# Editing a minibinder against a Halorussus PKD domain-containing protein

The target is a PKD domain-containing protein from Halorussus.

Target sequence: MAEQSEAATHDDVSSGPTDVVLSSSTDRQTDPSRNSWTAGFEYAPGAPVAGNPVLFEAETASEGTDARYEWAFGDGATATGEKASHVYDSGGEHAVTVTVTSDGGETRTVRRSVTVYREVAVEVGDADADGNLAVTLRANGAFDPADAVAPESLRFGAPTALAAGSGASPVRSEARDGDLRVRVPADEAGLRSDDAPGRLAGHTTDGVPVAGTAERT

Starting binder: MSLKEKFEEVLEELVEVLEEEYGLSKEEIKKLIEFFKRTDVSPEERRERWKKYPGLIEIIIEKMDPVKEYGEMYIIFPEFLAKALEELQ

Predicted starting complex, target first:
């Protein structure tokens, strides 16, 4: 014997300080209409970089335009509204939540981990006779890729290939005055000539995510 | 109108706001763009600079919809801003 689908008390708390969600989300809605709306969010860019804005947009499958949106970005910062932005000052995994409150007071909380990358300057040259691109991670006063980056972690290619878990892996690497140069098979990078430049992603030896967009030289 | 063309129009509007609402000269805008292109500036310093111009991000959010469609173009924002400035003279 079951009265309803049991969804009571399953809403999670998330909206920075959690007082609103705790009081309204635990058991407000146990009727069948609870399944008639959903909440979610997307963000851009897909590989965000610390120090640059990340744009967030909530999604809801409800009729109301009067819903309330509360964001927590995982670093203590908060915002309101269906669309929001945030600038992270550090890389790593951030637990991002949006709490959507309907006109009727029902709340839904959506939580996603957002990987924020440390930006590195990247240059790409033409393919060599063996078909390998020279991809250089440039040192600066705060960061020496030769010392800090794990070359085996790197993938280079079209943004869509990287998002799919593809991209070219280095076949060689060398240090050059703090810079890290790698050679990657061009045919695995998935780049089209005359399109947007490729992207590099990977991590430091300590596991800090790094990413950069290649500039043509 | 393509997504790229729409994005470029938004960037032109951002330059106009920098001039009219924030009072920046074209030379000051170029310096701002160069600052955002530097990778030797800490993320904390870049965040503090963004705080001086809160209306820029709000214009992007207001004028560009949906977020997913513009994500990859957004990551190269300083380069598009520089191009828009060159075209405005």
């Amino acid at each position: 014997m079951a009265e309803q689908s049991e969804a009571a008390t399953h809403d999670d708390v998330s909206s920075g300080p959690t007082d609103v969600v705790l009081s309204s989300s635990t058991d407000r809605q146990t009727d069948p209409s609870r399944n008639s709306w959903t909440a979610g969010f997307e963000y851009a860019p897909g590989a965000p970089v610390a120090g640059n804005p990340v744009l967030f947009e909530a999604e809801t499958a409800s009729e109301g335009t009067d819903a309330r949106y509360e964001w927590a970005f995982g670093d203590g910062a908060t915002a309101t509204g269906e669309k929001a932005s945030h600038v992270y000052d550090s890389g790593g995994e951030h637990a991002v939540t949006v709490t959507v409150t309907s006109d009727g007071g029902e709340t839904r909380t959506v939580r996603r981990s957002v990987t924020v990358y440390r930006e590195v300057a990247v240059e790409v040259g033409d393919a060599d006779a063996d078909g390998n691109l020279a991809v250089t991670l440039r040192a600066n006063g705060a960061f020496d890729p030769a010392d800090a980056v794990a070359p085996e972690s790197l993938r280079f290619g079209a943004p869509t290939a990287l998002a799919a878990g593809s991209g070219a892996s280095p076949v060689r690497s060398e240090a050059r005055d703090g810079d890290l140069r790698v050679r990657v098979p061009a045919d695995e990078a998935g780049l089209r000539s005359d399109d947007a430049p490729g992207r590099l992603a990977g991590h430091t030896t300590d596991g800090v995510p790094v990413a950069g967009t290649a500039e043509r030289t | 109108m393509s997504l790229k063309e729409k994005f470029e129009e938004v960037l032109e509007e951002l330059v106009e706001v920098l001039e009219e609402e924030y009072g920046l000269s074209k030379e000051e805008i170029k310096k701002l763009i160069e600052f955002f292109k530097r990778t030797d500036v800490s993320p904390e310093e870049r965040r503090e600079r963004w705080k001086k111009y809160p209306g820029l991000i709000e214009i992007i959010i207001e004028k560009m919809d949906p977020v997913k469609e513009y994500g990859e173009m957004y990551i190269i924002f300083p380069e598009f801003l520089a191009k828009a400035l060159e075209e405005l003279q």

All structures and binding effects described here are computed, and none has been measured.

1. How does the binder fare with arginine 46 to proline, aspartate 65 to glutamine, tyrosine 74 to aspartate and glutamate 79 to lysine? It is predicted to bind far more weakly than the starting design, with no reliable placement on the target. The edits remove salt bridges to the target's Glu119 and Lys83 and an aromatic ring against its Pro53 and Leu55. Proline may also disrupt helix 3.

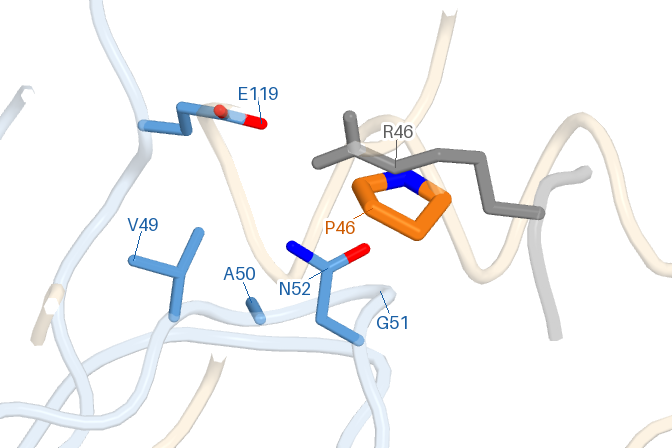
Arginine 46 to proline, overlaid on the earlier pose near the target's Gly51 and Glu119, with the old side chain gray, the new one orange and the target blue. Throughout, dashed lines are the polar contacts of just the one model drawn; the description keeps to bonds found in a majority of the models.

2. If only tighter binders qualify, does aspartate 40 to tyrosine with proline 43 to valine make the cut? No, predicted binding drops sharply and the pose is uncertain. Originally, Asp40 rests against the target's Asn140, and Pro43 against its Ala50 and Asp89. Either replacement might spoil that fit.

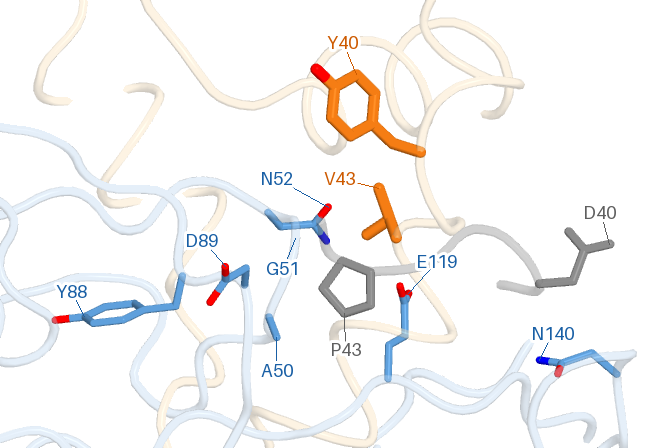
Aspartate 40 to tyrosine and proline 43 to valine, overlaid near the target's Ala50, Asp89 and Asn140.

3. Is arginine 47 to leucine with lysine 68 to asparagine a favorable change? No, it is predicted to be strongly unfavorable. Leucine still touches the target's Val87 but cannot keep arginine's salt bridge to Asp89. Asn68 loses lysine's contact with the target's Glu42, and the binder shifts. The missing charge pair is a plausible cause, though it isn't tested alone.

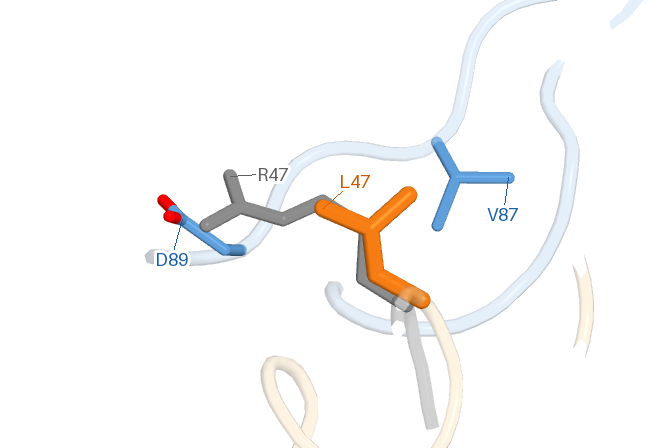
Arginine 47 to leucine beside the target's Val87 and Asp89.

4. Is the mutant with arginine 46 to serine and arginine 47 to isoleucine better, worse or the same? Much worse, by prediction, and it finds no dependable pose. Neither new side chain is charged, so the likely cost is the loss of salt bridges to the target's Glu119 and Asp89.

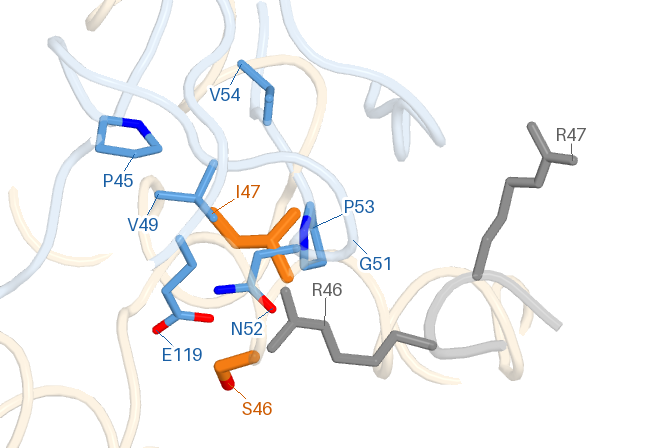
Arginine 46 to serine and arginine 47 to isoleucine, overlaid near the target's Gly51, Pro53 and Glu119.

5. How do proline 43 to arginine, tryptophan 50 to leucine, valine 67 to tyrosine and tyrosine 74 to tryptophan change affinity? They are predicted to lower it greatly, leaving the pose unresolved. Leucine cannot make Trp50's hydrogen bond to the backbone of the target's Gly51. Tyrosine may also be too large for Val67's place among the target's Tyr43, Ala44, Leu55 and Glu57.

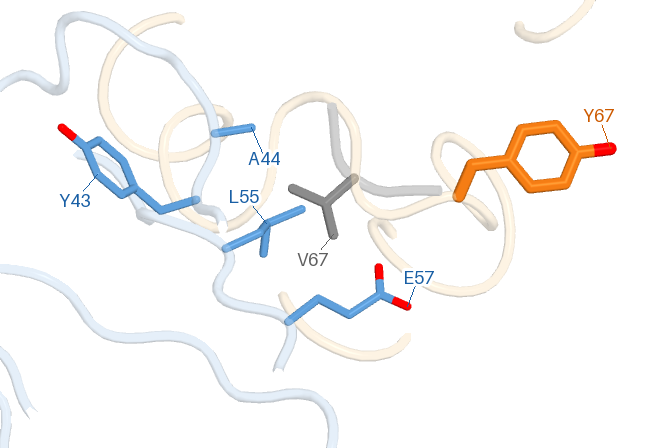
Valine 67 to tyrosine, overlaid near the target's Tyr43, Ala44, Leu55 and Glu57.

6. How does the mutant with isoleucine 61 to tryptophan and glutamate 72 to isoleucine bind? More weakly in the model than the best design so far, which is still the start. Trp61, in helix 4, keeps the target's Leu55 and Lys83 but loses Ala84, while Ile72 lets go of Pro159. The binder's Trp50 and Tyr74 also lose contacts, perhaps because the bulky ring disturbs the fit.

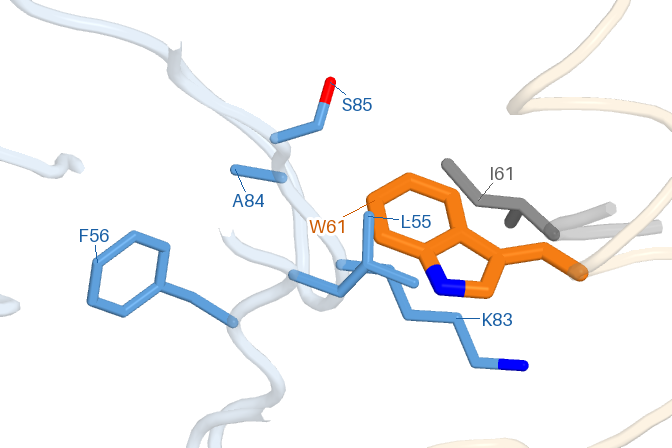
Isoleucine 61 to tryptophan by the target's Leu55, Lys83 and Ala84, with the old binder overlaid on the new pose.

7. Do glutamate 44 to arginine, arginine 46 to methionine, aspartate 65 to glutamate and glutamate 79 to tyrosine qualify as an improvement? They don't: computed binding falls steeply, and no trustworthy pose emerges. The edits at 44 and 79 remove negative charges near the target's Asp89 and Glu215, but methionine gives up the salt bridge to Glu119, which may matter more.

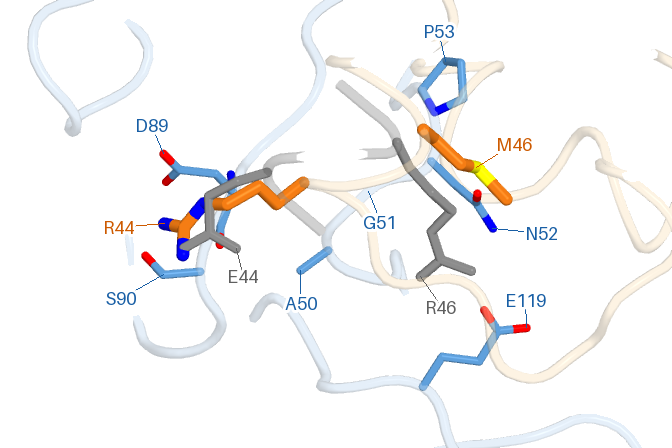
Glutamate 44 to arginine and arginine 46 to methionine, overlaid near the target's Asp89 and Glu119.

8. Is isoleucine 61 to valine favorable? It is predicted to be about neutral, and is not kept. The shorter side chain stays against the target's Lys83 but no longer reaches Leu55 or Ala84, suggesting that those contacts contribute little from this position.

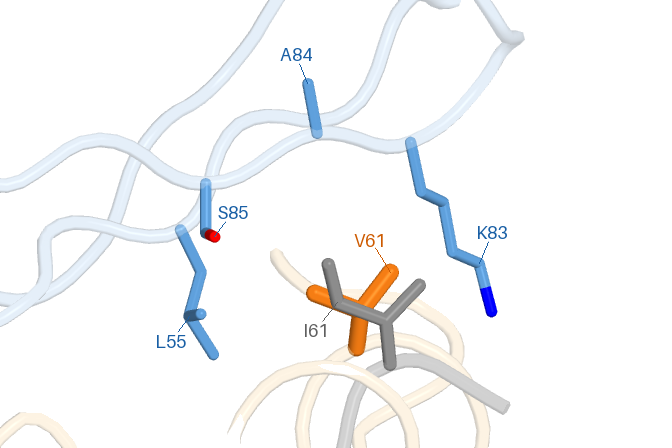
Isoleucine 61 to valine near the target's Leu55, Lys83 and Ala84.

9. Does isoleucine 61 to tyrosine with lysine 68 to arginine come out better, worse or the same? Worse, the prediction says. Tyr61 gains a hydrogen bond to the target's Glu57, and Arg68 leaves Glu42 for a salt bridge with that same Glu57. But the binder moves, pulling its Thr39 off the target's Glu119 and its Tyr74 off Pro53. The new bonds apparently don't compensate.

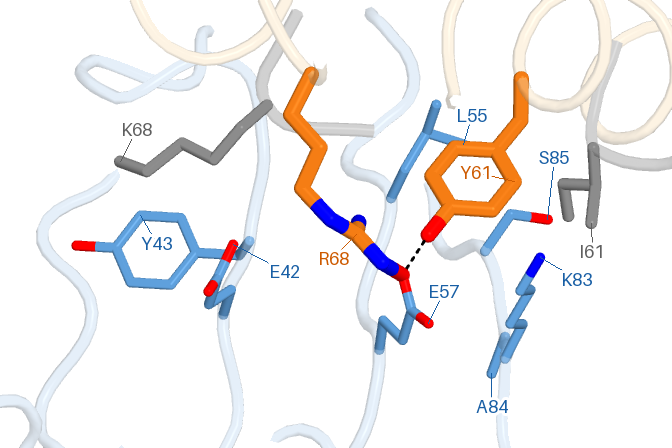
Isoleucine 61 to tyrosine and lysine 68 to arginine near the target's Glu42, Glu57 and Lys83.

10. What does tryptophan 50 to leucine with isoleucine 61 to tyrosine do to affinity? It lowers predicted affinity a great deal, and the binder cannot be placed with confidence. Both mutants carrying Leu50 end this way, hinting that tryptophan's hydrogen bond and its fit against the target's Pro53 and Val87 matter, though Tyr61 may share the blame.

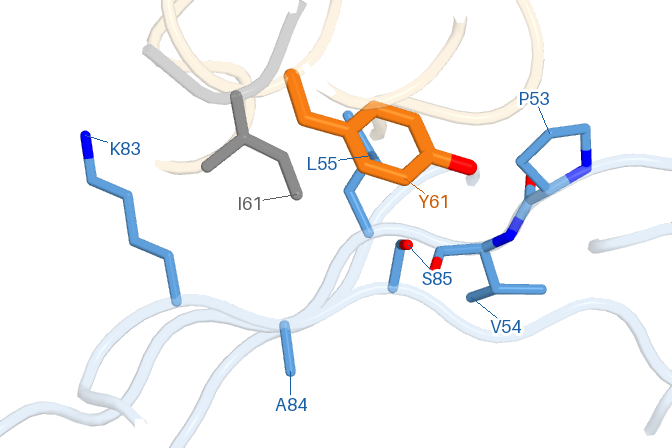
Isoleucine 61 to tyrosine, overlaid near the target's Leu55, Lys83 and Ala84.

11. How does arginine 46 to lysine compare with the best design so far? It is predicted to bind more tightly, and is carried forward. Lysine keeps the positive charge, the contact with the target's Gly51 and the salt bridge to Glu119, while the binder's Tyr74 loses Pro53. These contacts don't explain the gain.

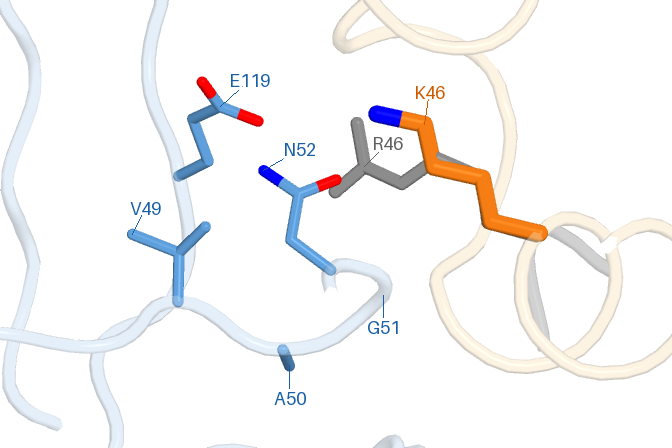
Arginine 46 to lysine beside the target's Gly51 and Glu119.

12. Do aspartate 40 to leucine, methionine 64 to glutamine, tyrosine 70 to methionine and isoleucine 76 to asparagine make the cut? No, modelled binding drops far below the Lys46 design, with no credible pose. Before editing, Asp40 touches the target's Asn140 and Met64 makes a backbone hydrogen bond to Lys83, while Tyr70 and Ile76 only graze the surface. No single culprit stands out.

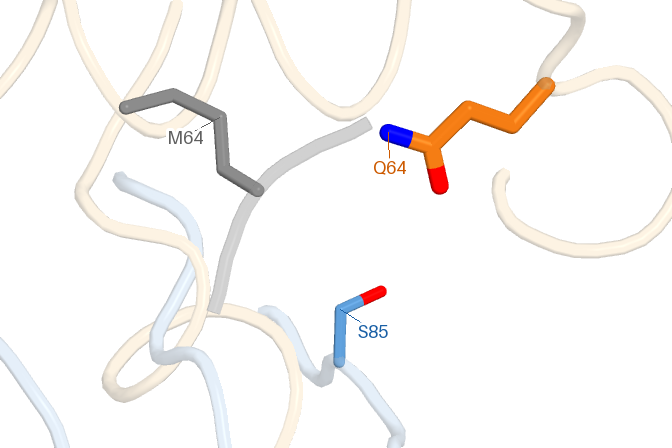
Methionine 64 to glutamine, overlaid near the target's Ser85.

13. Is glutamate 72 to leucine a favorable change? It is predicted to neither help nor harm much, so Glu72 stays. In the Lys46 background, neither side chain holds a lasting contact with the target, which probably explains the indifference.

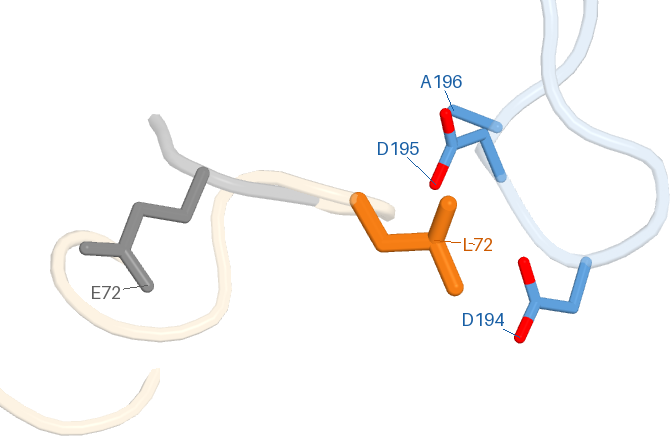
Glutamate 72 to leucine with the target's Asp194, Asp195 and Ala196, the old binder overlaid on the new pose.

14. Is aspartate 40 to glutamine with aspartate 65 to glutamate better, worse or the same? Far worse in the calculation. Gln40 only brushes the target's Asn140, and Glu65 makes no steady contact, although it escapes aspartate's like-charge encounter with Glu57. The pose shifts, moving the binder's Ile61 from the target's Lys83 to Leu55. These loop positions may tolerate extra length poorly.

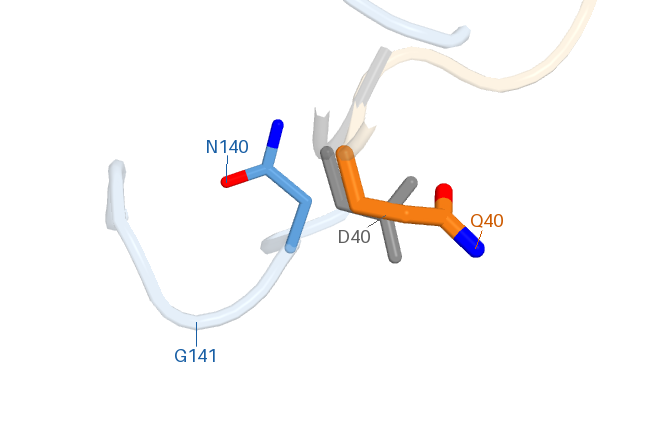
Aspartate 40 to glutamine near the target's Asn140 and Gly141.

15. How do isoleucine 61 to valine, glycine 71 to glutamate, tyrosine 74 to threonine and isoleucine 75 to methionine change affinity? They raise predicted affinity, and all four are kept. The binder repositions, and three previously disengaged helix 5 positions meet the target. Glu71 and Thr74 lie against its Pro45, Glu71 hydrogen-bonds to its Gly46 backbone, and Met75 reaches Pro159 and Pro197. The binder's unchanged Tyr70 also settles onto Pro45 and Pro53. Since Val61 alone was neutral earlier, helix 5 is the likelier source of the gain.

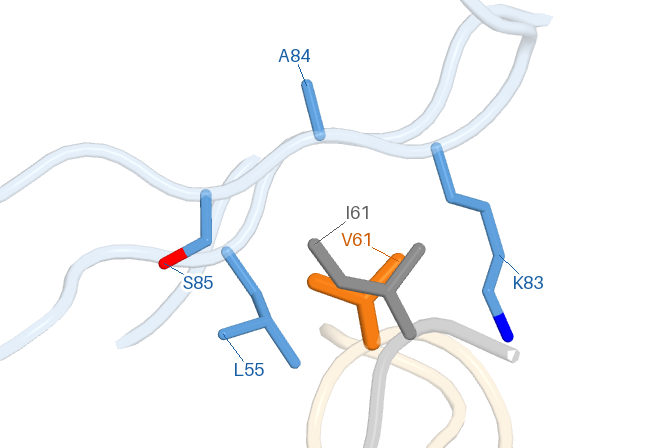
Isoleucine 61 to valine beside the target's Lys83 and Ser85.

16. How does the mutant with lysine 46 to arginine and proline 66 to asparagine bind? More tightly than the best design so far, by prediction, and both edits stay. Arg46 keeps the salt bridge to the target's Glu119 and adds a hydrogen bond to its Ala50 backbone. Asn66 loosens proline's contact with the target's Leu55 and Glu57, but neighboring Val67 now engages both, along with Tyr43. Lysine beat arginine earlier, so either the preference depends on context or Asn66 supplies the gain.

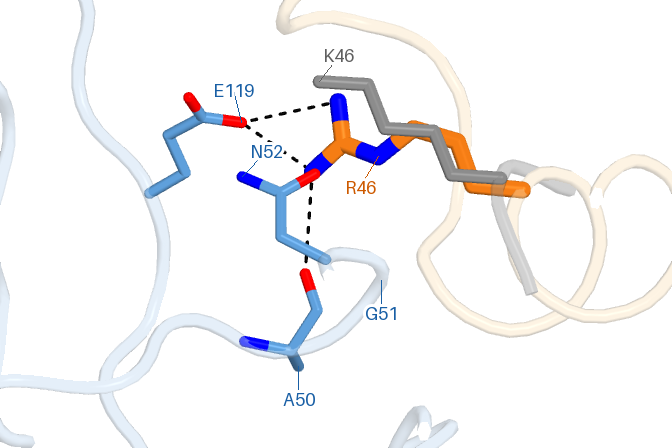
Lysine 46 to arginine near the target's Ala50, Gly51 and Glu119.

This mutant is the best design overall and is predicted to bind far better than the start. It carries Val61, Asn66, Glu71, Thr74 and Met75, with position 46 back to arginine.

Final binder: MSLKEKFEEVLEELVEVLEEEYGLSKEEIKKLIEFFKRTDVSPEERRERWKKYPGLIEIIVEKMDNVKEYEEMTMIFPEFLAKALEELQ

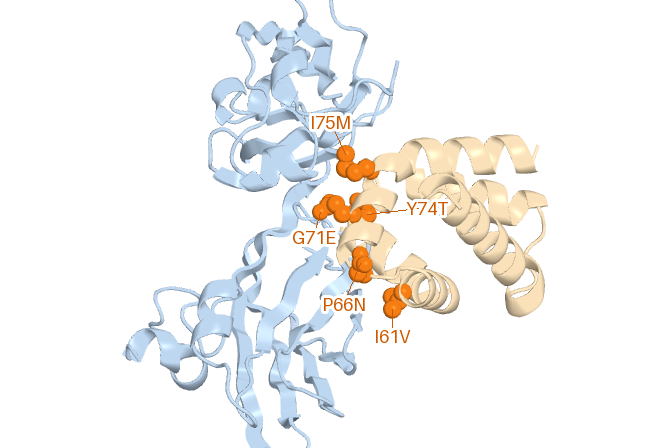
The whole final complex, with the target pale blue, the binder pale orange and side chains that differ from the start as orange spheres.

What does this target want? On the binder's helix 3, the predictions favor lysine or arginine at 46 for the target's Glu119, arginine at 47 for Asp75 and Asp89, and tryptophan at 50 for Gly51, Pro53 and Val87. They favor a compact hydrophobic residue at 61, near the target's Lys83, and valine at 67 against its Tyr43, Leu55 and Glu57. On helix 5, Tyr70 and Met75 supply nonpolar surface for the target's prolines, while Glu71 and Thr74 make polar bonds to its Arg199.

The predictions discourage removing the positive charge at binder positions 46 or 47, shrinking Trp50, putting a large aromatic at 61, or replacing Asp40 or Asp65. Each of those warnings comes from mutants with several edits, so the cost of any one remains an inference.